An antibody Fv against Candidatus Marinimicrobia acylphosphatase

The binder, an antibody Fv, covered a patch of β-strands and adjoining loops on the acylphosphatase of Candidatus Marinimicrobia, where nonpolar side chains lay among charged ones. All structures and outcomes here were computed, and none was measured in an assay.

Target sequence: MTDIRLRLSVQGVVQGVGFRWSTKRAADQLNLTGWVRNESDGSVTAEVEGDPGLIQSFIDELETGNRFAHVTRIDKLPVELVHDSSSFHILH

Starting design: VH: QVQLVQSGAEVKKPGSSVKVSCKASGGSSSNDGIGWVRQAPGQGLEWVGSVFPAADVTNYARKFQGRVTITADKSSNIAYMELTSLRFEDTAVYYCARERVRMSPSDPLPVSSSFDVWGQGTTVTVSS VL: QSALTQPPSASGSPGQSVTISCTGTYNDVGKLRPVSWYQQHAGKVPKLMIFEDSKRPSGVPDRFSGSKSGNTASLTVSGLQAEDEADYYCSSLARNFTEIVFGGGTKLTVL

In silico complex, binder last:
């Protein structure tokens, strides 16, 4: 088995700082699919699908790659593969 | 047919550690996890933590964070739960259970988790 | 969500219907996530009876049904039989979806 899909909850100062756009950029650079969305409680939810090693690089980039964000925690839950062939999307 | 078989009963002193094993037999899905649920005498069910070996994800109940380590050996299909710094209130039956995570195809926000196969339980007794 | 509240006991006579509630607390603002129900006979391991609010695993009789409205899930046992006497637990993922919460349990007595 090569691909996995994770539901992520990203907590911290992560809204109003371009975080969803930096998340999409990271996913696109790593050829990962999924989505990212702001939540009403100030957190960001994402799903990401692809190679486990690339997903780890994606998570590392989320933690440190946006200089205006401050990520305090990323919670993870494995979910079913969707096999969405298009790309990574920002949801509103 | 999936079956979970746990290691035998343990008697431990306060301050010591216990490691319970859970061997899965039968087929497994890449999204299947192993959850650990305990039940103190006369009490209800309490989640301790879960491991999802294929995704290399481990989640712990906040109450146990810092004292519990849950691992899995993919080659043997054995999961382990180790609880350290044991206290009298840790006396309980510890269950492992196969964890299934589901989401709605029409609503990507709802996720759920359920335990559809349970091990026989491992009694851990903490006494002086 | 930090707690699921169940009544400590419920009872009914053979042939009747009994409903057991499971209510999420205010600290988990938003909808209660999909609920599972477990049956546990004395001295036995738990058994999954309902998942995703209302779905039954294979082998669970259709007299066990689940529903959810607002922050309250319900397990209904119709056509009550003596073997339904057991403890019943609800469970859901917390708001952060990485923690699993169980209700305190309901002891169902068949009179």
């Amino acid at each position: 088995m090569t691909d996995i899909r994770l539901r992520l909850s990203v907590q911290g100062v992560v809204q109003g700082v371009g975080f969803r756009w930096s998340t999409k950029r990271a996913a696109d650079q790593l050829n990962l699919t999924g989505w990212v969305r702001n939540e009403s409680d100030g957190s960001v939810t994402a799903e990401v699908e692809g190679d486990p090693g690339l997903i780890q690089s994606f998570i590392d980039e989320l933690e440190t790659g946006n200089r205006f964000a401050h990520v305090t925690r990323i919670d993870k839950l494995p979910v079913e593969l969707v096999h969405d062939s298009s790309s990574f999307h920002i949801l509103h | 047919q999936v079956q979970l078989v746990q290691s035998g009963a343990e008697v431990k002193k306060p301050g010591s550690s216990v490691k319970v094993s859970c061997k899965a037999s039968g087929g497994s899905s890449s999204n299947d996890g192993i959850g650990w649920v305990r039940q103190a005498p006369g009490q209800g069910l309490e989640w301790v933590g879960s491991v999802f070996p294929a995704a290399d994800v481990t989640n712990y109940a906040r109450k146990f964070q810092g004292r519990v380590t849950i691992t899995a050996d993919k080659s043997s299909n054995i999961a382990y739960m180790e609880l350290t710094s044991l206290r009298f209130e840790d006396t309980a039956v510890y269950y492992c259970a196969r964890e299934r995570v589901r989401m709605s195809p029409s609503d990507p926000l709802p996720v759920s988790s359920s335990f559809d196969v349970w091990g026989q339980g491992t009694t851990v007794t903490v006494s002086s | 969500q930090s707690a699921l509240t169940q009544p400590p006991s419920a009872s009914g006579s053979p042939g009747q219907s009994v409903t057991i509630s499971c209510t999420g607390t205010y600290n988990d603002v938003g909808k209660l996530r999909p609920v599972s129900w477990y049956q546990q006979h004395a001295g036995k391991v738990p058994k999954l009876m309902i998942f995703e609010d209302s779905k039954r695993p294979s082998g669970v009789p259709d007299r066990f049904s689940g529903s959810k409205s607002g922050n309250t899930a319900s397990l209904t046992v119709s056509g009550l039989q003596a073997e339904d006497e057991a403890d019943y637990y609800c469970s859901s993922l917390a708001r952060n979806f990485t923690e699993i919460v169980f209700g305190g349990g309901t002891k169902l007595t068949v009179l």

Binder residues carry the prefix H: for the heavy chain or L: for the light chain, and residues without a prefix belong to the target. Numbering is sequential along each chain and follows no antibody scheme.

Design 1. For the variant with H:Leu109→Asp, H:Val111→Gln and L:Thr98→Gln, predicted binding was far worse than for the starting design. Originally, the backbone of H:Leu109 in CDR-H3 hydrogen-bonded to Arg7, H:Val111 lay against Arg7 and Leu77, and L:Thr98 in CDR-L3 touched Asp75 and Lys76. The variant could not be placed reliably on the target. Making two nonpolar CDR-H3 residues polar may have hurt, but no single substitution could be blamed.

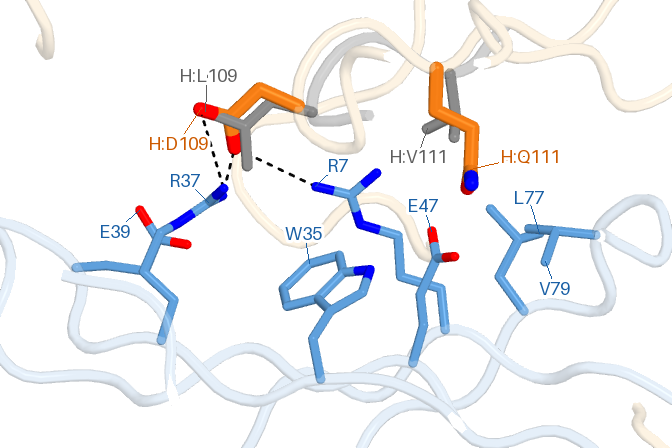
H:Val111→Gln and H:Leu109→Asp near Arg7, Trp35 and Leu77, with old side chains in gray, new ones in orange and target residues in blue. Throughout, dashed lines are the polar contacts of just the one model drawn; only those that persist from model to model count as bonds in the text.

Design 2. As a result of H:Ser28→Thr, predicted affinity was neither gained nor lost. This CDR-H1 position made no lasting contact with the target with either side chain, so the extra methyl group presumably had nothing to act on. The starting design was kept.

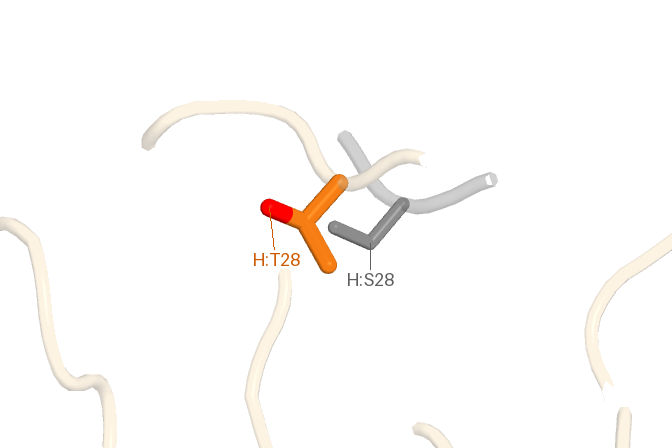
H:Ser28→Thr, with no target residue near enough to be drawn.

Design 3. L:Phe97→Glu was predicted to make the Fv a far looser binder. In CDR-L3, the phenylalanine ring had rested on Arg7, Leu8, Ser9 and Leu77. Glutamate exchanged all that packing for a salt bridge with Arg7. A complementary charge was apparently a poor substitute for nonpolar coverage, perhaps because a carboxylate is costly to strip of water.

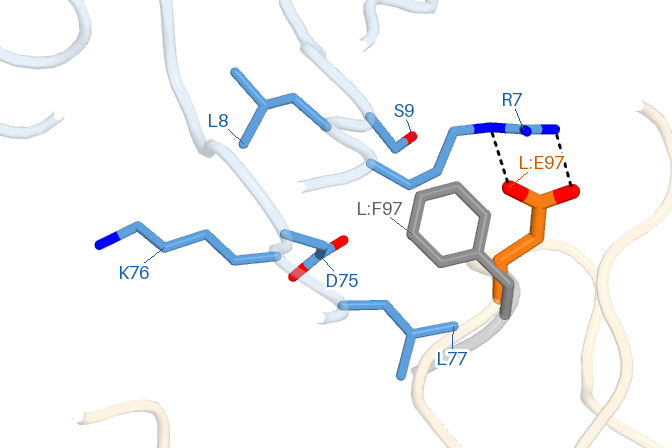
L:Phe97→Glu beside Arg7, Leu8, Ser9 and Leu77.

Design 4. With L:Phe97→Leu, predicted affinity came out flat. Leucine still covered Arg7, Leu8 and Ser9, although it no longer reached Leu77. Set beside design 3, this suggested that nonpolar bulk mattered more here than an aromatic ring as such. The substitution was not carried forward.

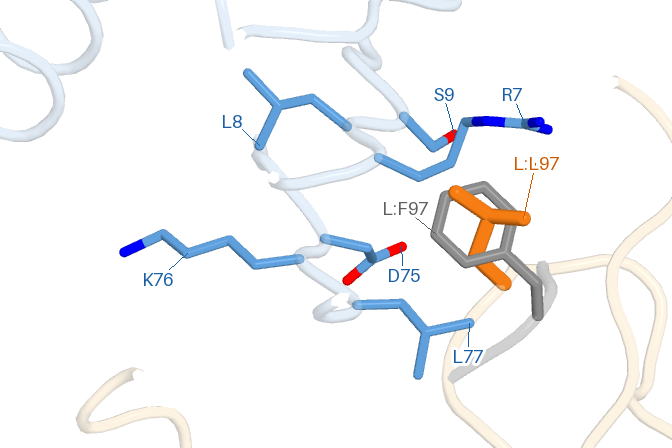
L:Phe97→Leu beside Arg7, Leu8, Ser9 and Leu77.

Design 5. The variant combining H:Asn31→Gln, H:Val101→Leu, H:Leu109→His and L:Arg95→Gly was modelled as binding far worse. Beforehand, H:Asn31 grazed Val79 and Glu80, H:Val101 sat on Leu77, the H:Leu109 backbone bonded to Arg7, and L:Arg95 formed a salt bridge with Asp41. No dependable binding mode emerged afterwards. Removal of the salt bridge and crowding at Leu77 were both plausible causes, but neither was tested alone.

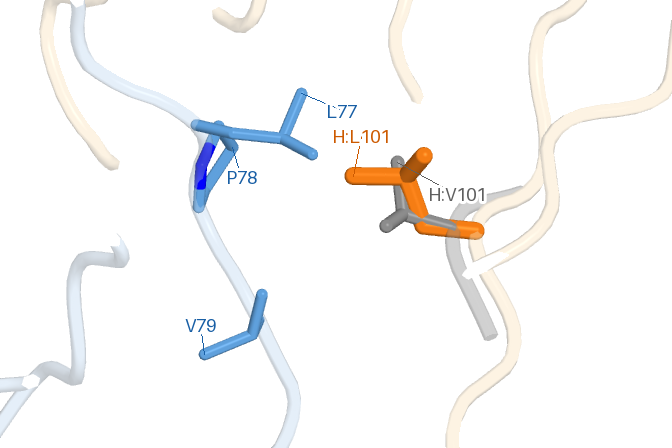
H:Val101→Leu next to Leu77, Pro78 and Val79.

Design 6. As a result of L:Thr98→Ala, the Fv gained predicted affinity. Threonine had touched Asp75 and Lys76, whereas alanine touched only Asp75. However, neighbouring L:Asn96 now settled against Asp75 and hydrogen-bonded to it, and H:Leu109 picked up a contact with Trp35. The smaller side chain may have let CDR-L3 sit more snugly on the strand. This became the best design so far.

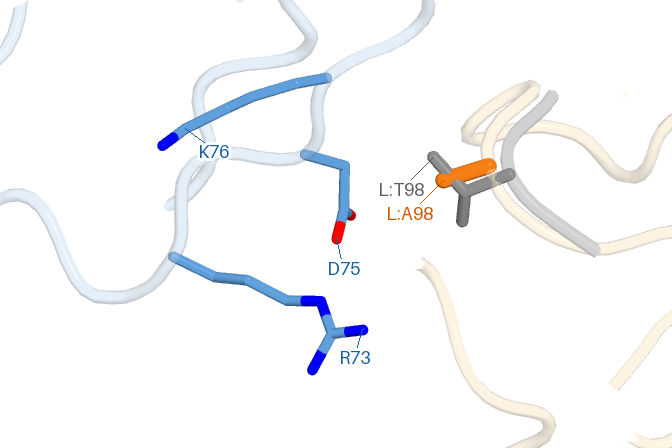
L:Thr98→Ala near Arg73, Asp75 and Lys76.

Design 7. H:Asn31→Ser left the modelled binding neither tighter nor looser than that of the best design so far. Asparagine in this CDR-H1 position had leaned on Val79, and serine met both Val79 and Glu80, while H:Leu109 lost its contact with Trp35. These small shifts may have cancelled, and the serine was not kept.

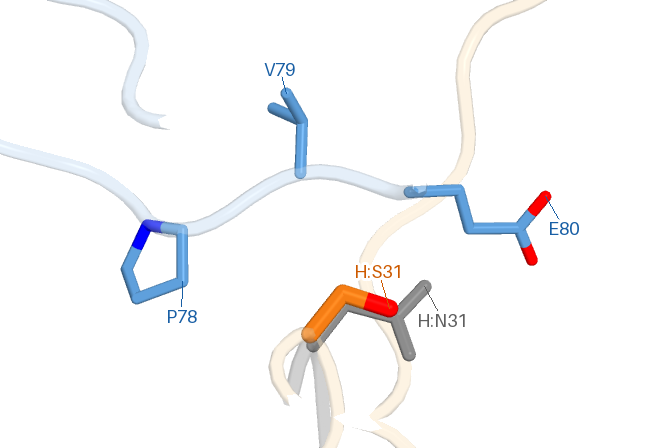
H:Asn31→Ser near Pro78, Val79 and Glu80.

Design 8. With H:Pro108→Gln, L:Phe97→Leu and L:Ala98→Glu, predicted affinity went sharply down. The H:Pro108 backbone had hydrogen-bonded to Arg7, L:Phe97 had covered Arg7 through Ser9 and Leu77, and L:Ala98 had sat against Asp75. The variant's placement was uncertain. Since the leucine had been tolerated in design 4, suspicion fell on the other two substitutions: glutamate would bring a negative charge close to Asp75, and losing proline could loosen CDR-H3.

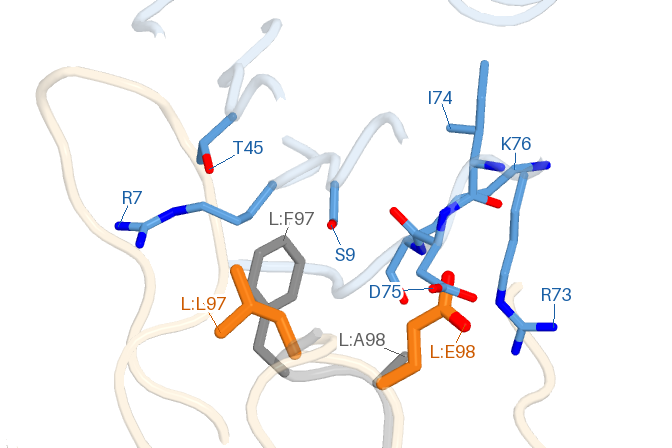
L:Phe97→Leu and L:Ala98→Glu laid onto the earlier design's pose, near Arg7, Ser9, Asp75 and Lys76.

Design 9. For the H:Val57→Thr variant, the computed binding was worse. This CDR-H2 valine had fitted against both Lys76 and Pro78, and threonine retained only Pro78. The two side chains are nearly the same shape, with a hydroxyl in place of a methyl, so the site probably preferred a fully nonpolar surface. Valine stayed.

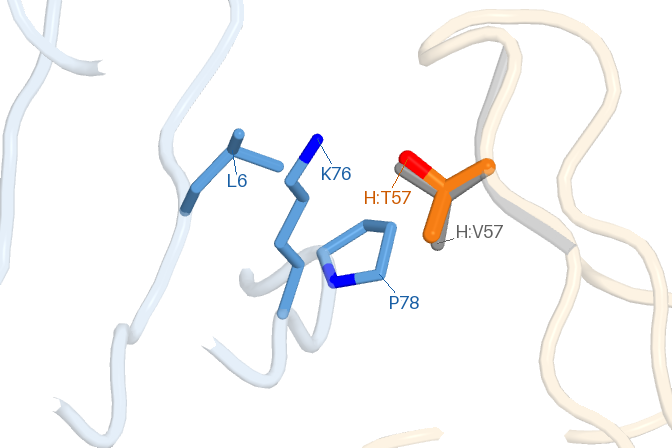
H:Val57→Thr beside Leu6, Lys76 and Pro78.

Design 10. H:Ala54→Leu, H:Glu99→Gln, H:Met103→Leu and L:Ala94→Gly together brought neither gain nor loss of predicted affinity. H:Leu54 only brushed Ile4, as the alanine had, and positions H:99 and L:94 had no stable target contact before or after. H:Met103 had lain against Val79 and Glu80, while its replacement kept Val79 and made a backbone hydrogen bond to Glu80. H:Ser30 also came to rest on Ile4. The new contacts yielded no net benefit, and the set was dropped.

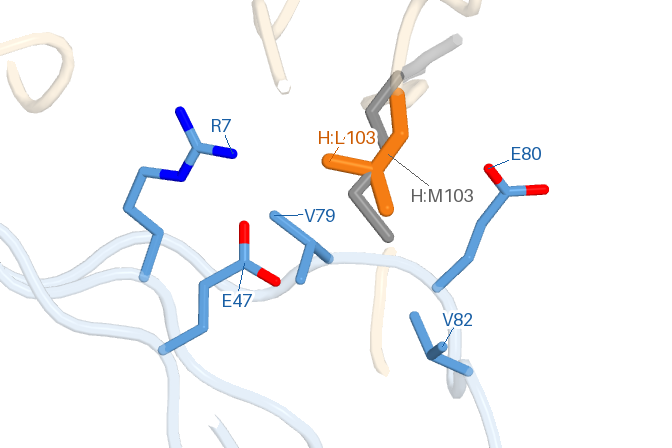
H:Met103→Leu among Arg7, Glu47, Val79, Glu80 and Val82.

Design 11. H:Val101→Gln was predicted to give a far looser binder than the best design so far. Both side chains at this CDR-H3 position touched Leu77, so the contacts alone did not explain the loss. One possibility was that the amide, pressed against a hydrocarbon surface, gave up water without finding a hydrogen-bonding partner.

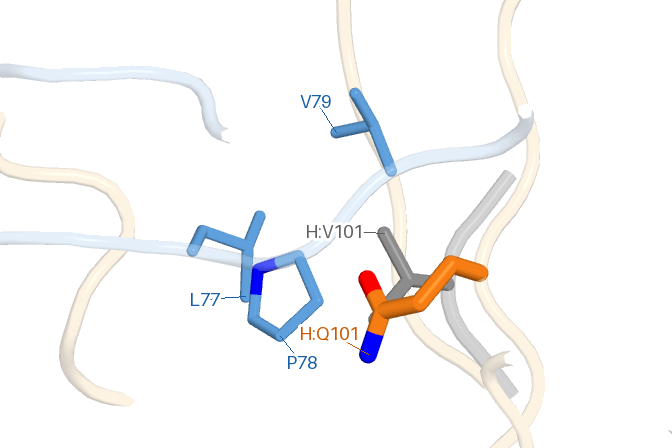
H:Val101→Gln next to Leu77, Pro78 and Val79.

Design 12. With H:Val57→Ile, L:Val29→Leu, L:Arg95→Tyr and L:Phe97→Tyr, computed affinity fell steeply. L:Val29 had made no regular target contact, but H:Val57 had covered Lys76 and Pro78, L:Arg95 had paired with Asp41, and L:Phe97 had spanned Arg7 through Ser9 and Leu77. No trustworthy complex was obtained for the variant. As in design 5, the arginine facing Asp41 had been removed, which hinted at its importance without establishing it.

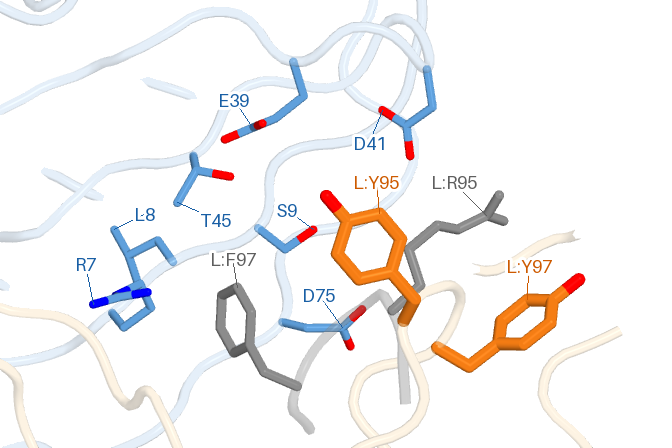
L:Phe97→Tyr and L:Arg95→Tyr laid onto the earlier design's pose, near Arg7, Ser9, Glu39 and Asp41.

Design 13. The variant with H:Ser28→Thr, H:Met103→Arg, H:Phe115→Leu and L:Phe97→Tyr was predicted to bind better. H:Arg103 traded methionine's packing against Val79 and Glu80 for a salt bridge with Glu47, despite lying near the positive Arg5 and Arg7. L:Tyr97 gave up Leu8 and Ser9, stayed against Arg7 and Leu77, and added a hydrogen bond to Arg7. A like-charge approach between L:Arg33 and Arg7 also disappeared. Positions H:28 and H:115 had no persistent target contact in either form, so the new polar bonds were a likely source of the gain, although no substitution could be credited alone. All four were carried forward in the new best design so far.

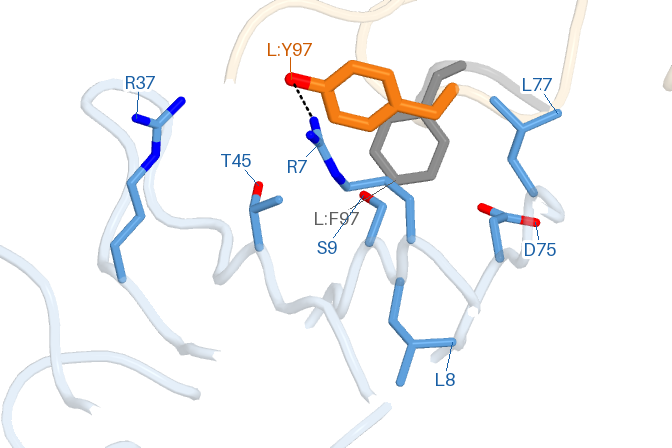
L:Phe97→Tyr beside Arg7, Leu8, Ser9 and Leu77.

Design 14. As a result of H:Val57→Ser, L:Asp28→Leu and L:Tyr97→Trp, much predicted affinity was lost. H:Ser57 kept Pro78 but lost Lys76, echoing design 9. L:Trp97 still lay on Arg7, without the hydrogen bond or the Leu77 contact. In CDR-L1, replacing L:Asp28 removed a negative charge near Glu39, and L:Lys31 gained a hydrogen bond to Ser40. The losses at H:57 and L:97 seemed to outweigh any benefit from that loop.

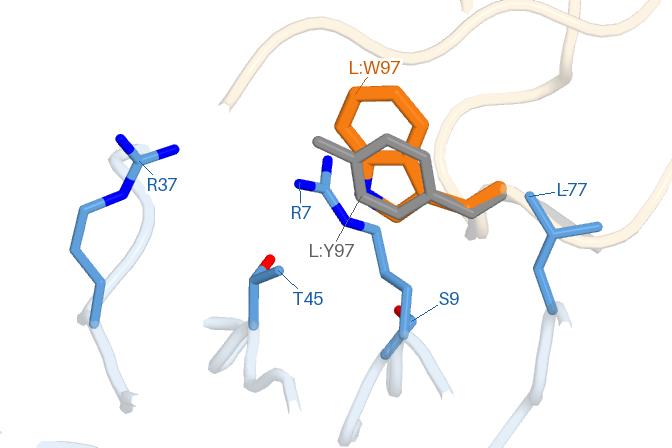
L:Tyr97→Trp near Arg7, Ser9, Arg37, Thr45 and Leu77.

Design 15. H:Phe52→Glu, H:Val57→Trp and H:Asn59→Tyr made the Fv a far looser binder in the prediction. These CDR-H2 residues had held one short stretch of the target, with H:Phe52 on Leu77 and Pro78, H:Val57 on Lys76 and Pro78, and H:Asn59 hydrogen-bonded to the Lys76 backbone. The variant found no well-defined position. A charge facing nonpolar residues and two bulky rings in place of compact side chains could each have spoiled the fit.

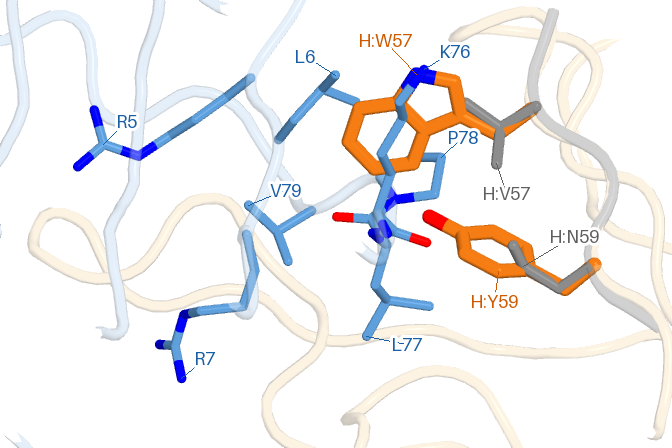
H:Val57→Trp and H:Asn59→Tyr laid onto the earlier design's pose, near Lys76, Leu77 and Pro78.

Design 16. With H:Ser113→Ala, predicted affinity stayed level. Neither residue at this CDR-H3 position engaged the target consistently, and the hydroxyl appeared dispensable. The best design so far was unchanged.

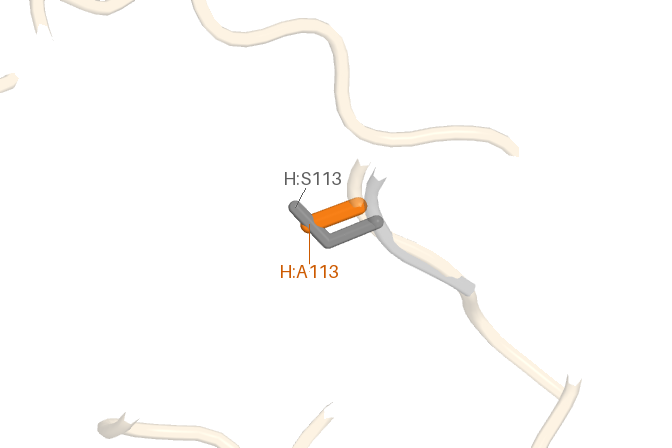
H:Ser113→Ala, with no target residue close enough to appear.

Design 17. For the variant with H:Asn59→Gln, H:Val101→Tyr, H:Leu109→Tyr and H:Val111→Tyr, modelled binding was far worse. H:Asn59 had bonded to the Lys76 backbone, H:Val101 had sat on Leu77 and Val79, H:Leu109 had touched Trp35 while its backbone bonded to Arg7, and H:Val111 had lain against Arg7. The new complex was too uncertain for its contacts to be read. Three tyrosines may have been too bulky for spaces that aliphatic residues had filled.

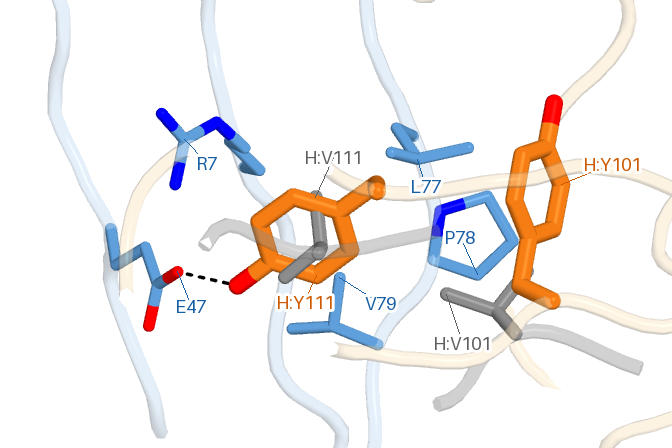
H:Val111→Tyr and H:Val101→Tyr near Arg7, Glu47, Leu77 and Val79.

Design 18. As a result of H:Asn31→Ser, H:Ala54→Leu and H:Pro110→Ser, predicted affinity was gained. H:Ser31 rested on Val79 and H:Ser110 grazed Arg7, where neither predecessor had held a contact in the best design so far. H:Leu54, like the alanine, only skimmed Ile4. Elsewhere, H:Ser30 took over from H:Ala55 against Ile4, and H:Arg103 added a hydrogen bond to the Glu80 backbone. The first two substitutions had appeared without benefit in designs 7 and 10, so removing the proline may have helped by letting CDR-H3 adjust. The background had changed since then, however, and that substitution was never tested alone. All three were kept.

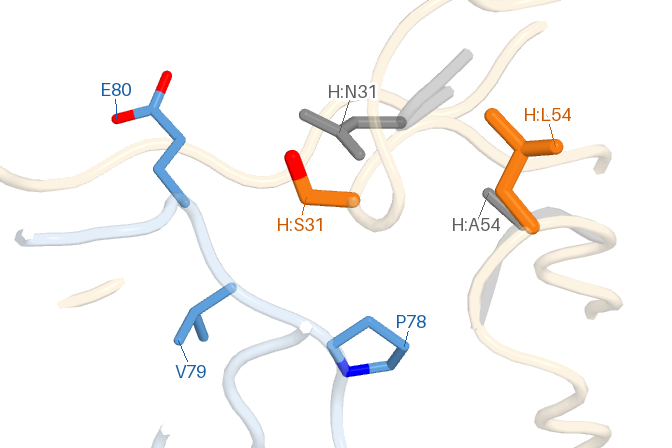
H:Asn31→Ser and H:Ala54→Leu, shown with Pro78, Val79 and Glu80.

Design 18 was the best overall, with a confidently modelled interface and far better predicted binding than the starting design. It carried H:Ser28→Thr, H:Asn31→Ser, H:Ala54→Leu, H:Met103→Arg, H:Pro110→Ser, H:Phe115→Leu, L:Phe97→Tyr and L:Thr98→Ala.

Final design: VH: QVQLVQSGAEVKKPGSSVKVSCKASGGTSSSDGIGWVRQAPGQGLEWVGSVFPLADVTNYARKFQGRVTITADKSSNIAYMELTSLRFEDTAVYYCARERVRRSPSDPLSVSSSLDVWGQGTTVTVSS VL: QSALTQPPSASGSPGQSVTISCTGTYNDVGKLRPVSWYQQHAGKVPKLMIFEDSKRPSGVPDRFSGSKSGNTASLTVSGLQAEDEADYYCSSLARNYAEIVFGGGTKLTVL

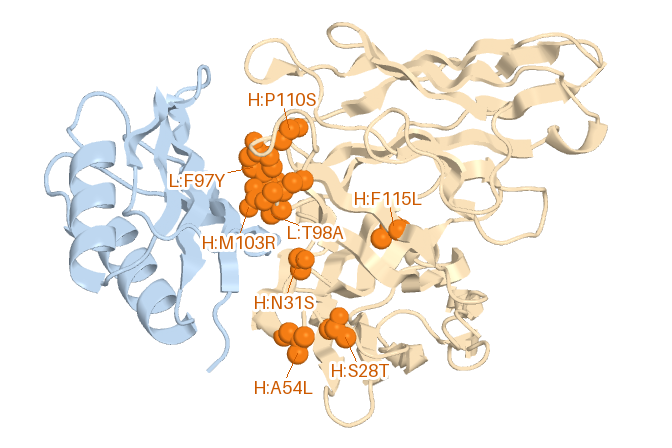
The whole final complex, with the target in pale blue, the binder in pale orange and the side chains that differ from the start as orange spheres.

The predictions favored a binder that covered Lys76 through Val79 with nonpolar side chains: phenylalanine at H:52 and compact valines at H:57 and H:101, with H:Asn59 bonding to the target backbone alongside. The evidence was firmest for the two valines, where single polar substitutions lowered predicted affinity. Arg7 was the other focus, held by the H:Leu109 backbone, H:Val111 and the side chain at L:97. That position needed a packing surface, which phenylalanine and leucine both supplied, while tyrosine added a hydrogen bond in the best design.

Around this core, the predictions favored a small residue at L:98, where alanine came with a hydrogen bond from L:Asn96 to Asp75. The best design also answered the target's acidic groups with arginines, L:Arg95 at Asp41 and H:Arg103 at Glu47, although neither was tested in isolation. The clearest things to avoid were polar side chains at H:57 and H:101 and trading the packing at L:97 for a salt bridge. Combined substitutions argued more tentatively against an acid facing Asp75, against removing L:Arg95, and against large aromatic rings in place of the interface valines.